Target, a DUF4189 domain-containing protein from Roseobacteraceae: MKTRILALAMIMGLTGQVASAGQCGFAYCWGAVAIGQGGVWGWAHSHYSEQSAINALQNECGGNCDNLHTFYNSCGAIAEGSSGNWGFGEGATRAHAEYTAKAYCATYGGGCEIRAWACSP

Starting binder, a nanobody (VHH): DVQLVESGGGLVQPGGSLRLSCAASGFTFSSYDMGWFRQAPGKEREFIGAIGWGGSSTFYAVSVKGRFTISRDNSKNTLYLQMNSLRPEDTAVYYCAAAERSSLDYASDYDYWGQGTLVTVSS

In silico complex, binder last:
Amino acid sequence: MKTRILALAMIMGLTGQVASAGQCGFAYCWGAVAIGQGGVWGWAHSHYSEQSAINALQNECGGNCDNLHTFYNSCGAIAEGSSGNWGFGEGATRAHAEYTAKAYCATYGGGCEIRAWACSP
Amino acid sequence: DVQLVESGGGLVQPGGSLRLSCAASGFTFSSYDMGWFRQAPGKEREFIGAIGWGGSSTFYAVSVKGRFTISRDNSKNTLYLQMNSLRPEDTAVYYCAAAERSSLDYASDYDYWGQGTLVTVSS
Repeated sequence: MKTRILALAMIMGLTGQVASAGQCGFAYCWGAVAIGQGGVWGWAHSHYSEQSAINALQNECGGNCDNLHTFYNSCGAIAEGSSGNWGFGEGATRAHAEYTAKAYCATYGGGCEIRAWACSP
Repeated sequence: DVQLVESGGGLVQPGGSLRLSCAASGFTFSSYDMGWFRQAPGKEREFIGAIGWGGSSTFYAVSVKGRFTISRDNSKNTLYLQMNSLRPEDTAVYYCAAAERSSLDYASDYDYWGQGTLVTVSS
């Protein structure tokens, strides 16, 4: 099932001069963030596949996180505003992901605050 | 008033186990992510791990992964840290913290903090 990199990699902790891989021991380290009805939210990180990250996040939310976004080897964030507006951002750092999420959220309404973030480097 | 009160600290021999509890009051515990941090004398505060409000999402610092387990019981408003295979370098004051959004290892994002419980690992 799982493919080890690939890109390089690594054995855990041997990142520097080896070809790129996620820091979780796989080529792609999947994460997810979400929001949903009733003010719920969730996060996941370090999953070997996109579906695994989705499943873990929905398990946390009890299946109620229907505005869900995935990312890999990066950070993701989701902002939510006062009128039901939202924005998702992805970036190499938490700060970039959060900035992008708030920027998109703000184009659709006010009151944007980060609801969930995670990094899956 | 929000309170987080850690308990269960003490003296333990290397290789031993200890279970810490963090009792929460004054807020809706089941709506908050929780974290554990520690601070050894003369060192900066160190992240240990975090757990999502639903109880299934967890994230651990590399230094404790495989040895420490975070859990929570939302019906008792209590967070737990099971510490196994303890080492002298685990000696520290352990703090629980609560956040109304995902905060993971970023201490500045936690809204409420406990006063700490001392764990000493010594021969």

The site centres on the target's strands, which present Trp41, Trp43 and Trp117, with Glu60 and Arg94 on helices and His45 in a loop. The binder's CDR2 surrounds Glu60, CDR1 meets Trp41 and Trp43, and CDR3 covers Trp117 and reaches Arg94. Residues are numbered sequentially along each chain, without an antibody scheme. All structures and effects here come from computational prediction, with nothing measured in the lab. Each mutant is built on and compared with the incumbent, the best design so far.

Replacing both Gly54 and Thr58 with Arg in CDR2 gives a poorer predicted binder than the start. The original residues hydrogen bond through their backbones, Gly54 to target Glu60 and Thr58 to target His45. The mutant cannot be placed with confidence, but two long, charged side chains may disturb this close backbone approach.

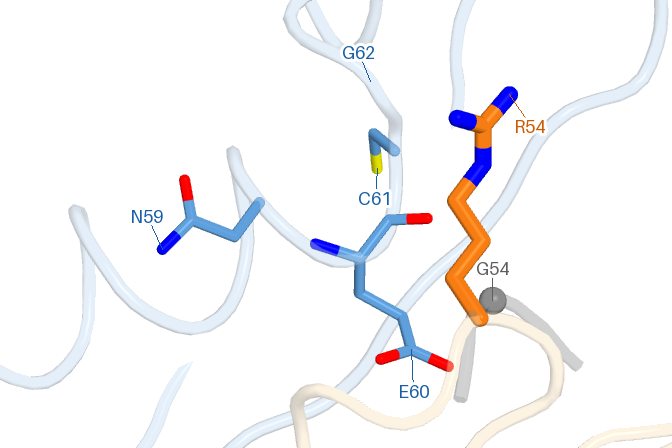
Binder Gly54 to Arg near target Asn59, Glu60 and Cys61, with the old side chain in gray, the new one in orange and target residues in blue. The close-ups each come from a single predicted structure, whose polar contacts are dashed; the description keeps to bonds found in a majority of the models.

With Leu104 to Glu in CDR3, the nanobody is predicted to bind more weakly. Leucine rests against target Trp43, Trp117 and Ala118. Where the glutamate would sit is uncertain, though burying a negative charge among these residues is probably costly.

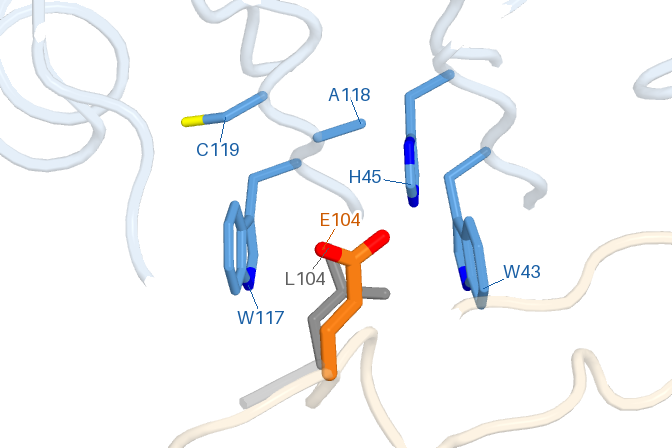
Binder Leu104 to Glu beside target Trp43, His45, Trp117 and Ala118.

Ser57 to Met in CDR2 makes a far poorer predicted binder. The serine lies against target Trp43 and Glu60, hydrogen bonding to the backbone of the former and using its own backbone to bond to the latter. No reliable complex emerges with methionine, which lacks the hydroxyl and may be too long for the space.

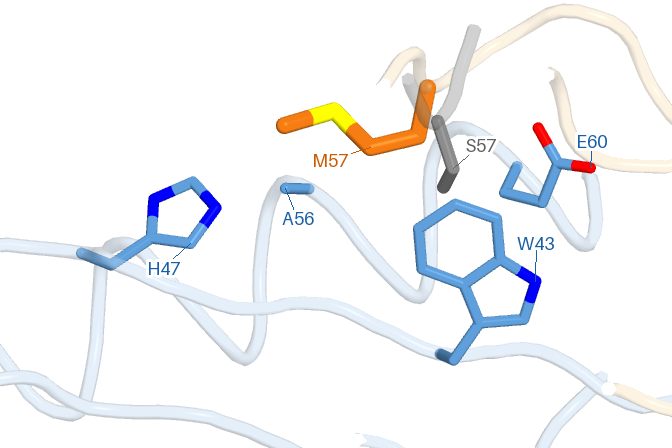
Binder Ser57 to Met, laid onto the incumbent's pose, with target Trp43, His47 and Glu60.

The mutant combining Gly54 to His and Ser56 to Tyr is predicted to bind much more weakly. Both CDR2 positions make backbone hydrogen bonds to target Glu60, and the serine adds one from its side chain. Two rings might crowd this turn, although their placement is unresolved and neither can be blamed alone.

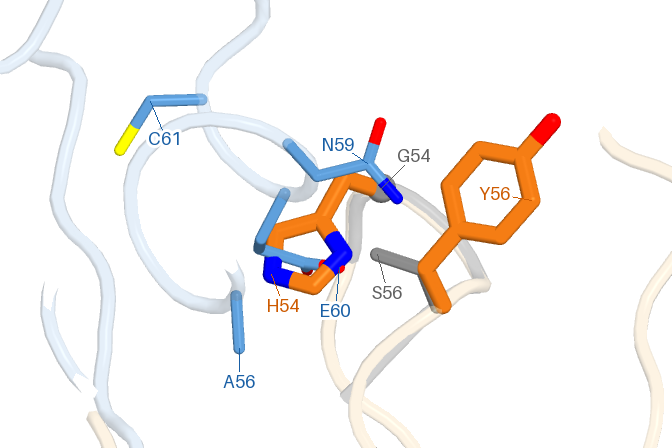
Binder Gly54 to His and Ser56 to Tyr, overlaid on the incumbent's pose near target Asn59 and Glu60.

Predicted binding weakens with Ser103 to Thr in CDR3. The serine only grazes target Trp117, and the mutant has no dependable pose, so the contacts do not explain the loss. One possibility is that the loop has little room for a branched side chain here.

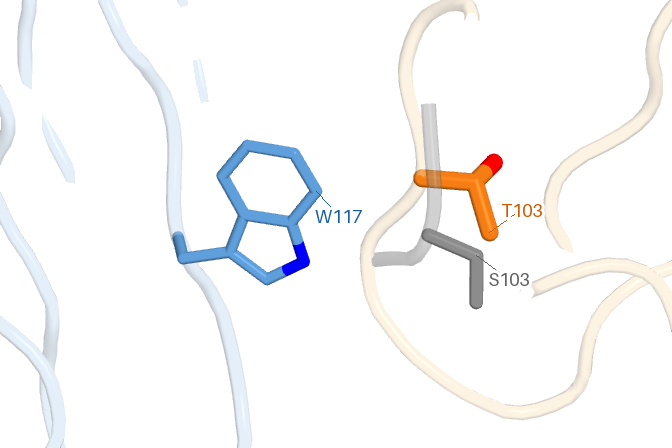
Binder Ser103 to Thr next to target Trp117.

Asp33 to Leu in CDR1, together with Ser103 to Ala, yields a poorer predicted binder. Asp33 leans on target Trp41 and hydrogen bonds to Trp43, whereas Ser103 is marginal to the interface. Leucine cannot make that bond, which is a plausible cause, but the new geometry is uncertain and the two effects are not separated.

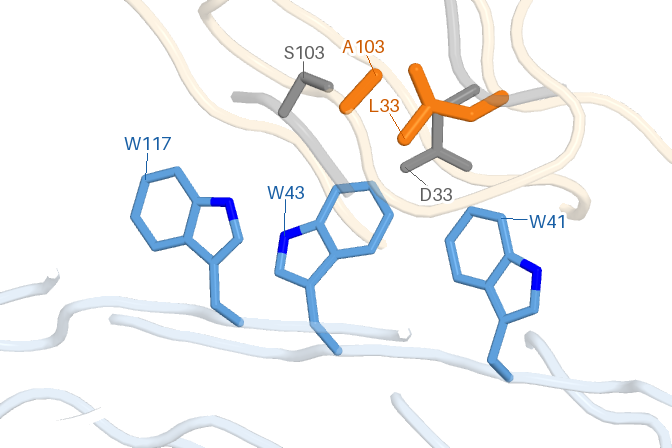
Binder Asp33 to Leu and Ser103 to Ala with target Trp41, Trp43 and Trp117.

On its own, Asp33 to Ile is predicted to bind more weakly. It removes a negative charge close to target Glu60, which might seem helpful, but also gives up the hydrogen bond to Trp43. With no trustworthy structure to inspect, the inference is that this polar contact is worth more than relief from repulsion.

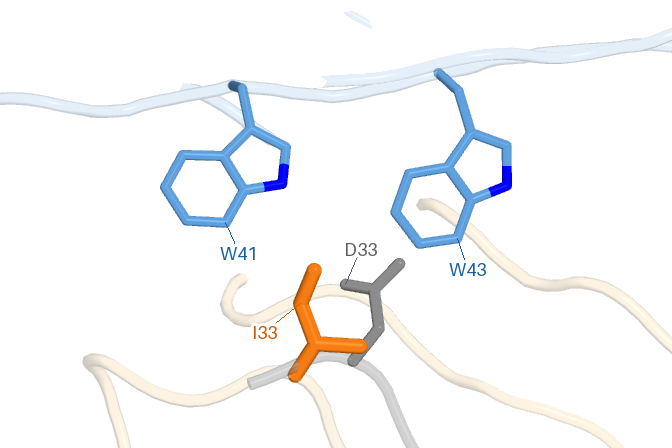
Binder Asp33 to Ile beside target Trp41 and Trp43.

Pairing Gly55 to Val in CDR2 with Asp105 to Ser in CDR3 produces a much poorer predicted binder. The Gly55 backbone bonds to target Glu60, while Asp105 hardly reaches target Trp117. Glycine allows backbone angles that valine resists, so the turn may be distorted, though the pair gives no clear pose to confirm it.

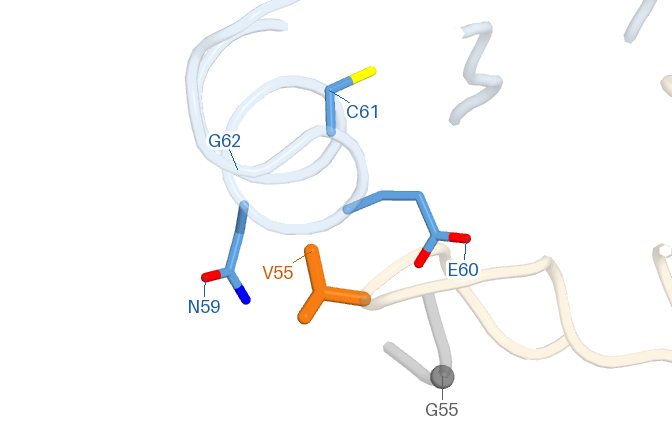
Binder Gly55 to Val, placed on the incumbent's pose, near target Asn59, Glu60 and Cys61.

A CDR3 mutant with Ser102 to Ile and Leu104 to Met is predicted to bind far more weakly. Ser102 nestles against target Trp43, Ala116 and Trp117, and bonds to Trp117 through both backbone and side chain. Isoleucine trades the hydroxyl for bulk, and methionine may alter the neighbouring packing on the same tryptophans. Either could contribute, and the new contacts remain undetermined.

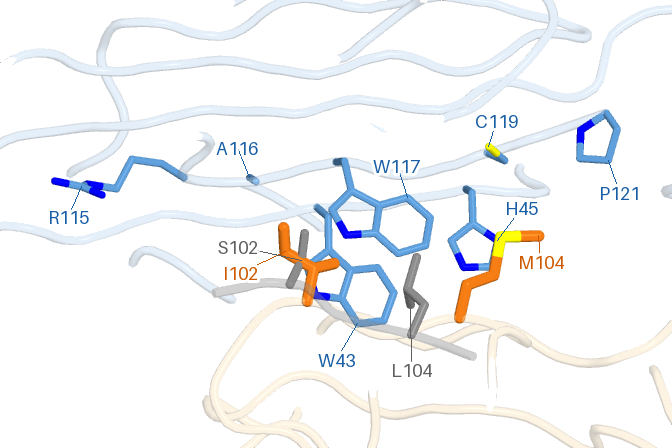
Binder Ser102 to Ile and Leu104 to Met among target Trp43, His45, Ala116 and Trp117.

Tyr106 to Arg plus Asp109 to Ile, both in CDR3, gives a far poorer predicted binder. Tyr106 lies against target Arg94 and Trp117, and Asp109 forms a salt bridge with Arg94. The mutant is not reliably positioned, but losing an acid and adding a positive charge near that arginine is likely to be unfavorable.

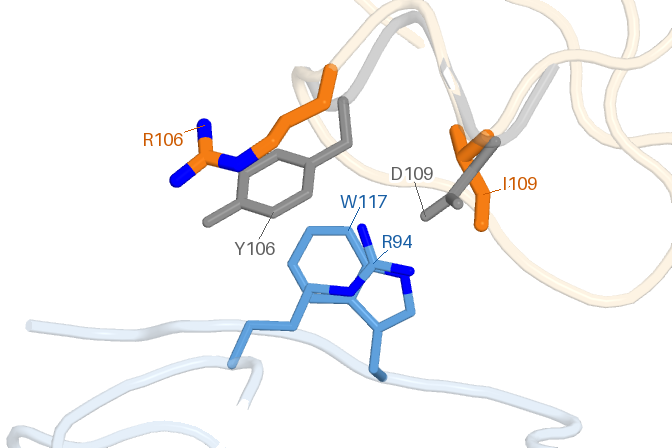
Binder Tyr106 to Arg and Asp109 to Ile, superimposed on the incumbent's pose, with target Arg94 and Trp117.

When Asp109 to Ser is the only replacement, predicted binding is much weaker. A short, neutral serine cannot keep the salt bridge to target Arg94, and no convincing arrangement of the complex appears. This suggests that the charge pair is an important anchor for CDR3.

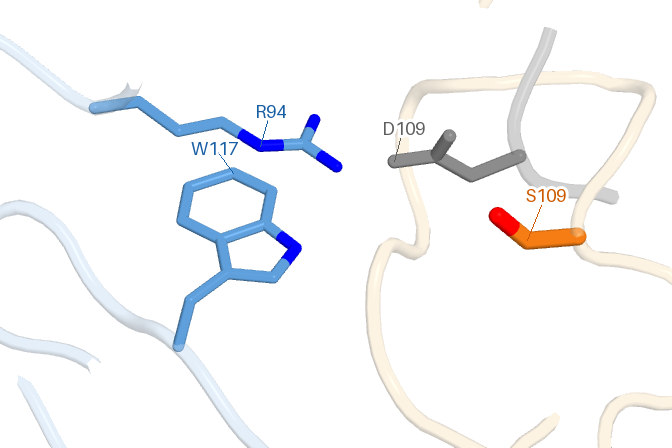
Binder Asp109 to Ser near target Arg94 and Trp117.

The Ser56 to Glu mutant is a much poorer predicted binder. In the incumbent, this serine offers both backbone and hydroxyl to target Glu60. Glutamate would put a second carboxylate beside that acid, so repulsion is a reasonable explanation, although its actual position is unclear.

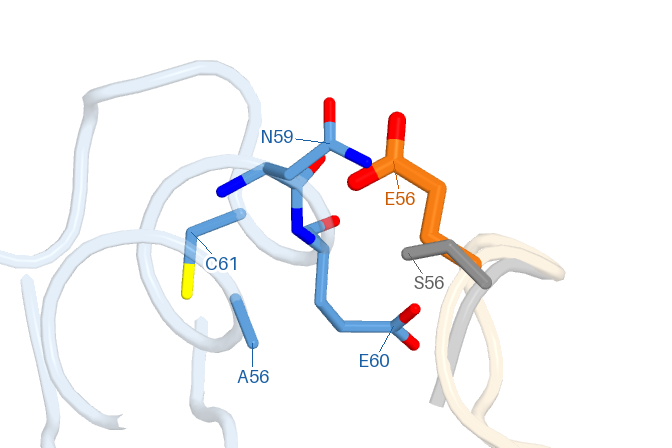
Binder Ser56 to Glu, laid onto the incumbent's pose, beside target Ala56, Asn59 and Glu60.

With Gly52 to Lys in CDR2 and Ser103 to Leu, the nanobody is predicted to bind far more weakly. Gly52 just brushes target Trp43 and Glu60, as Ser103 does Trp117. These faint contacts and an unsettled mutant pose explain little, but either small residue may occupy a spot where a large one cannot fit.

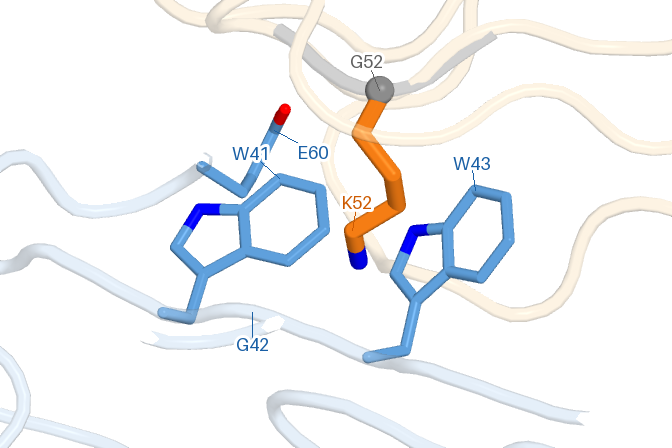
Binder Gly52 to Lys, overlaid on the incumbent's pose, with target Trp41, Trp43 and Glu60.

Trp53 to Ala in CDR2, together with Leu104 to Gln, yields a better predicted binder, which replaces the start as the incumbent. Ala53 keeps the backbone bond to target Glu60 but loses the tryptophan's packing against Val40, Trp41 and Cys61 and its bond to the Trp41 backbone. Gln104 gives up target Ala118, stays against Trp43 and Trp117, and adds hydrogen bonds to His45 and the Trp117 backbone.

Elsewhere, binder Arg101 gains a salt bridge with target Glu113, and binder Thr58 loses its bond to His45. Glutamine is neutral and, unlike glutamate, has a side chain that donates hydrogen bonds. Its new contacts may outweigh the lost packing, but the result belongs to the pair.

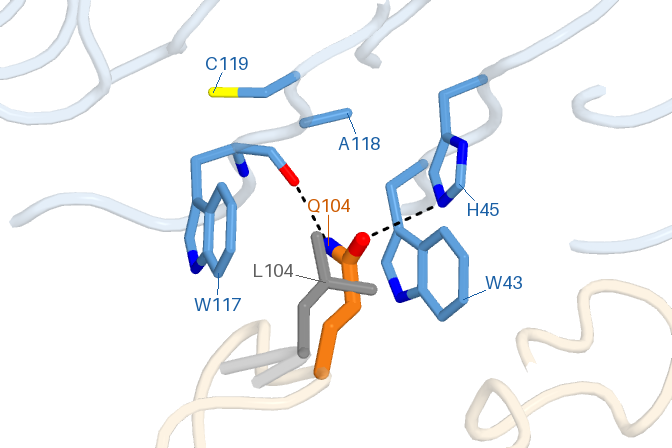
Binder Leu104 to Gln among target Trp43, His45, Trp117 and Ala118.

Adding Ser103 to Ala gives a mutant predicted to bind more tightly, and it is carried forward. Both residues only skim target Trp43 and Trp117, so no new contact accounts for the gain. A preference for a very small side chain would fit the threonine and leucine results. It also suggests that Asp33 to Leu was the liability in the earlier pairing, although the background differs.

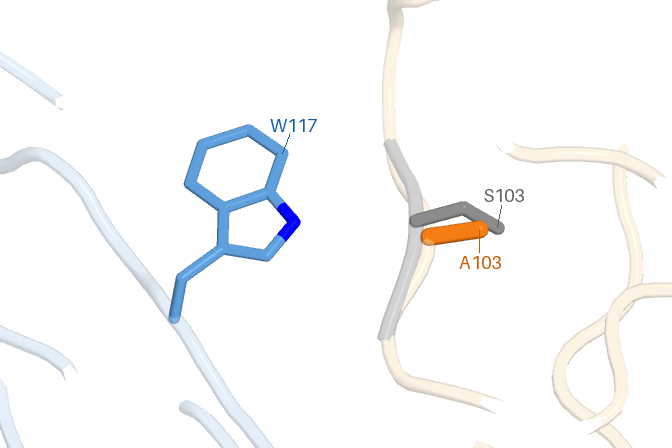
Binder Ser103 to Ala next to target Trp117.

Ala53 to Trp with Glu100 to Ser in CDR3 makes a better predicted binder and becomes the incumbent. The restored tryptophan again covers target Val40, Trp41 and Cys61 and bonds to the Trp41 backbone. Position 100 has only glancing contact with target Trp41 and Arg115 before and after, while binder Gln104 loses its bond to His45. The recovered packing is the most visible explanation, but a contribution from Ser100 cannot be excluded.

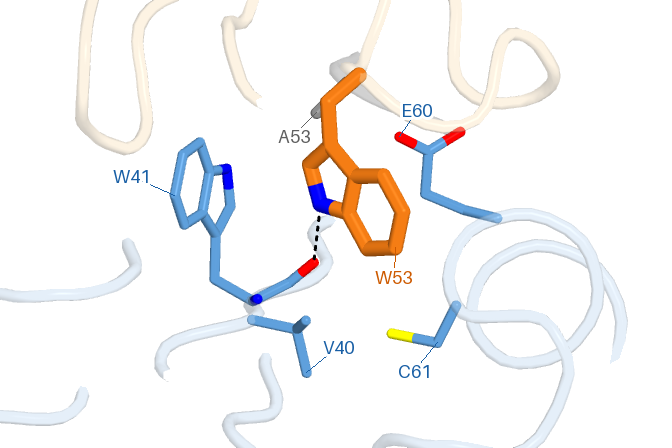
Binder Ala53 to Trp with target Val40, Trp41, Glu60 and Cys61.

The best design overall carries Glu100 to Ser, Ser103 to Ala and Leu104 to Gln, with Trp53 back in place. It is predicted to bind far more tightly than the start, with moderate confidence in the modelled interface.

Final sequence: DVQLVESGGGLVQPGGSLRLSCAASGFTFSSYDMGWFRQAPGKEREFIGAIGWGGSSTFYAVSVKGRFTISRDNSKNTLYLQMNSLRPEDTAVYYCAAASRSAQDYASDYDYWGQGTLVTVSS

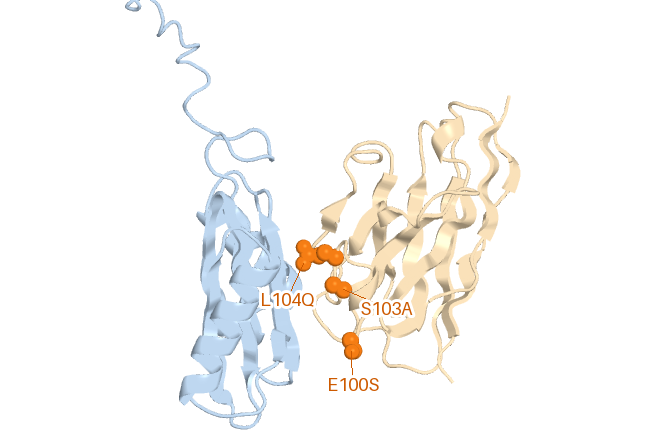
The whole final complex, with the target in pale blue, the binder in pale orange and the side chains that differ from the start as orange spheres.

Against this target, the predictions favor a compact CDR2 whose backbone, from position 53 to 57, surrounds target Glu60. That means keeping glycines at 54 and 55 and serines at 56 and 57. Binder Trp53 supplies aromatic packing near target Trp41, though a design can improve without it, and binder Phe59, never varied, lies against target Trp43 and His45. At binder position 33, a hydrogen-bonding aspartate is preferred to an aliphatic residue.

In CDR3, the favored arrangement has Ser102 bonding to target Trp117, a small alanine at 103, and a neutral glutamine at 104 that both packs and hydrogen bonds. Binder Tyr106 rests against target Arg94 and Trp117, and Asp109 supplies the negative charge for Arg94. The predictions argue against bulk in the CDR2 turn, an acid at 56 or 104, larger side chains at 103, and loss of the salt bridge at 109. The cautions against changing 52, 54, 55, 102 and 106 are less certain, because they rest on paired replacements.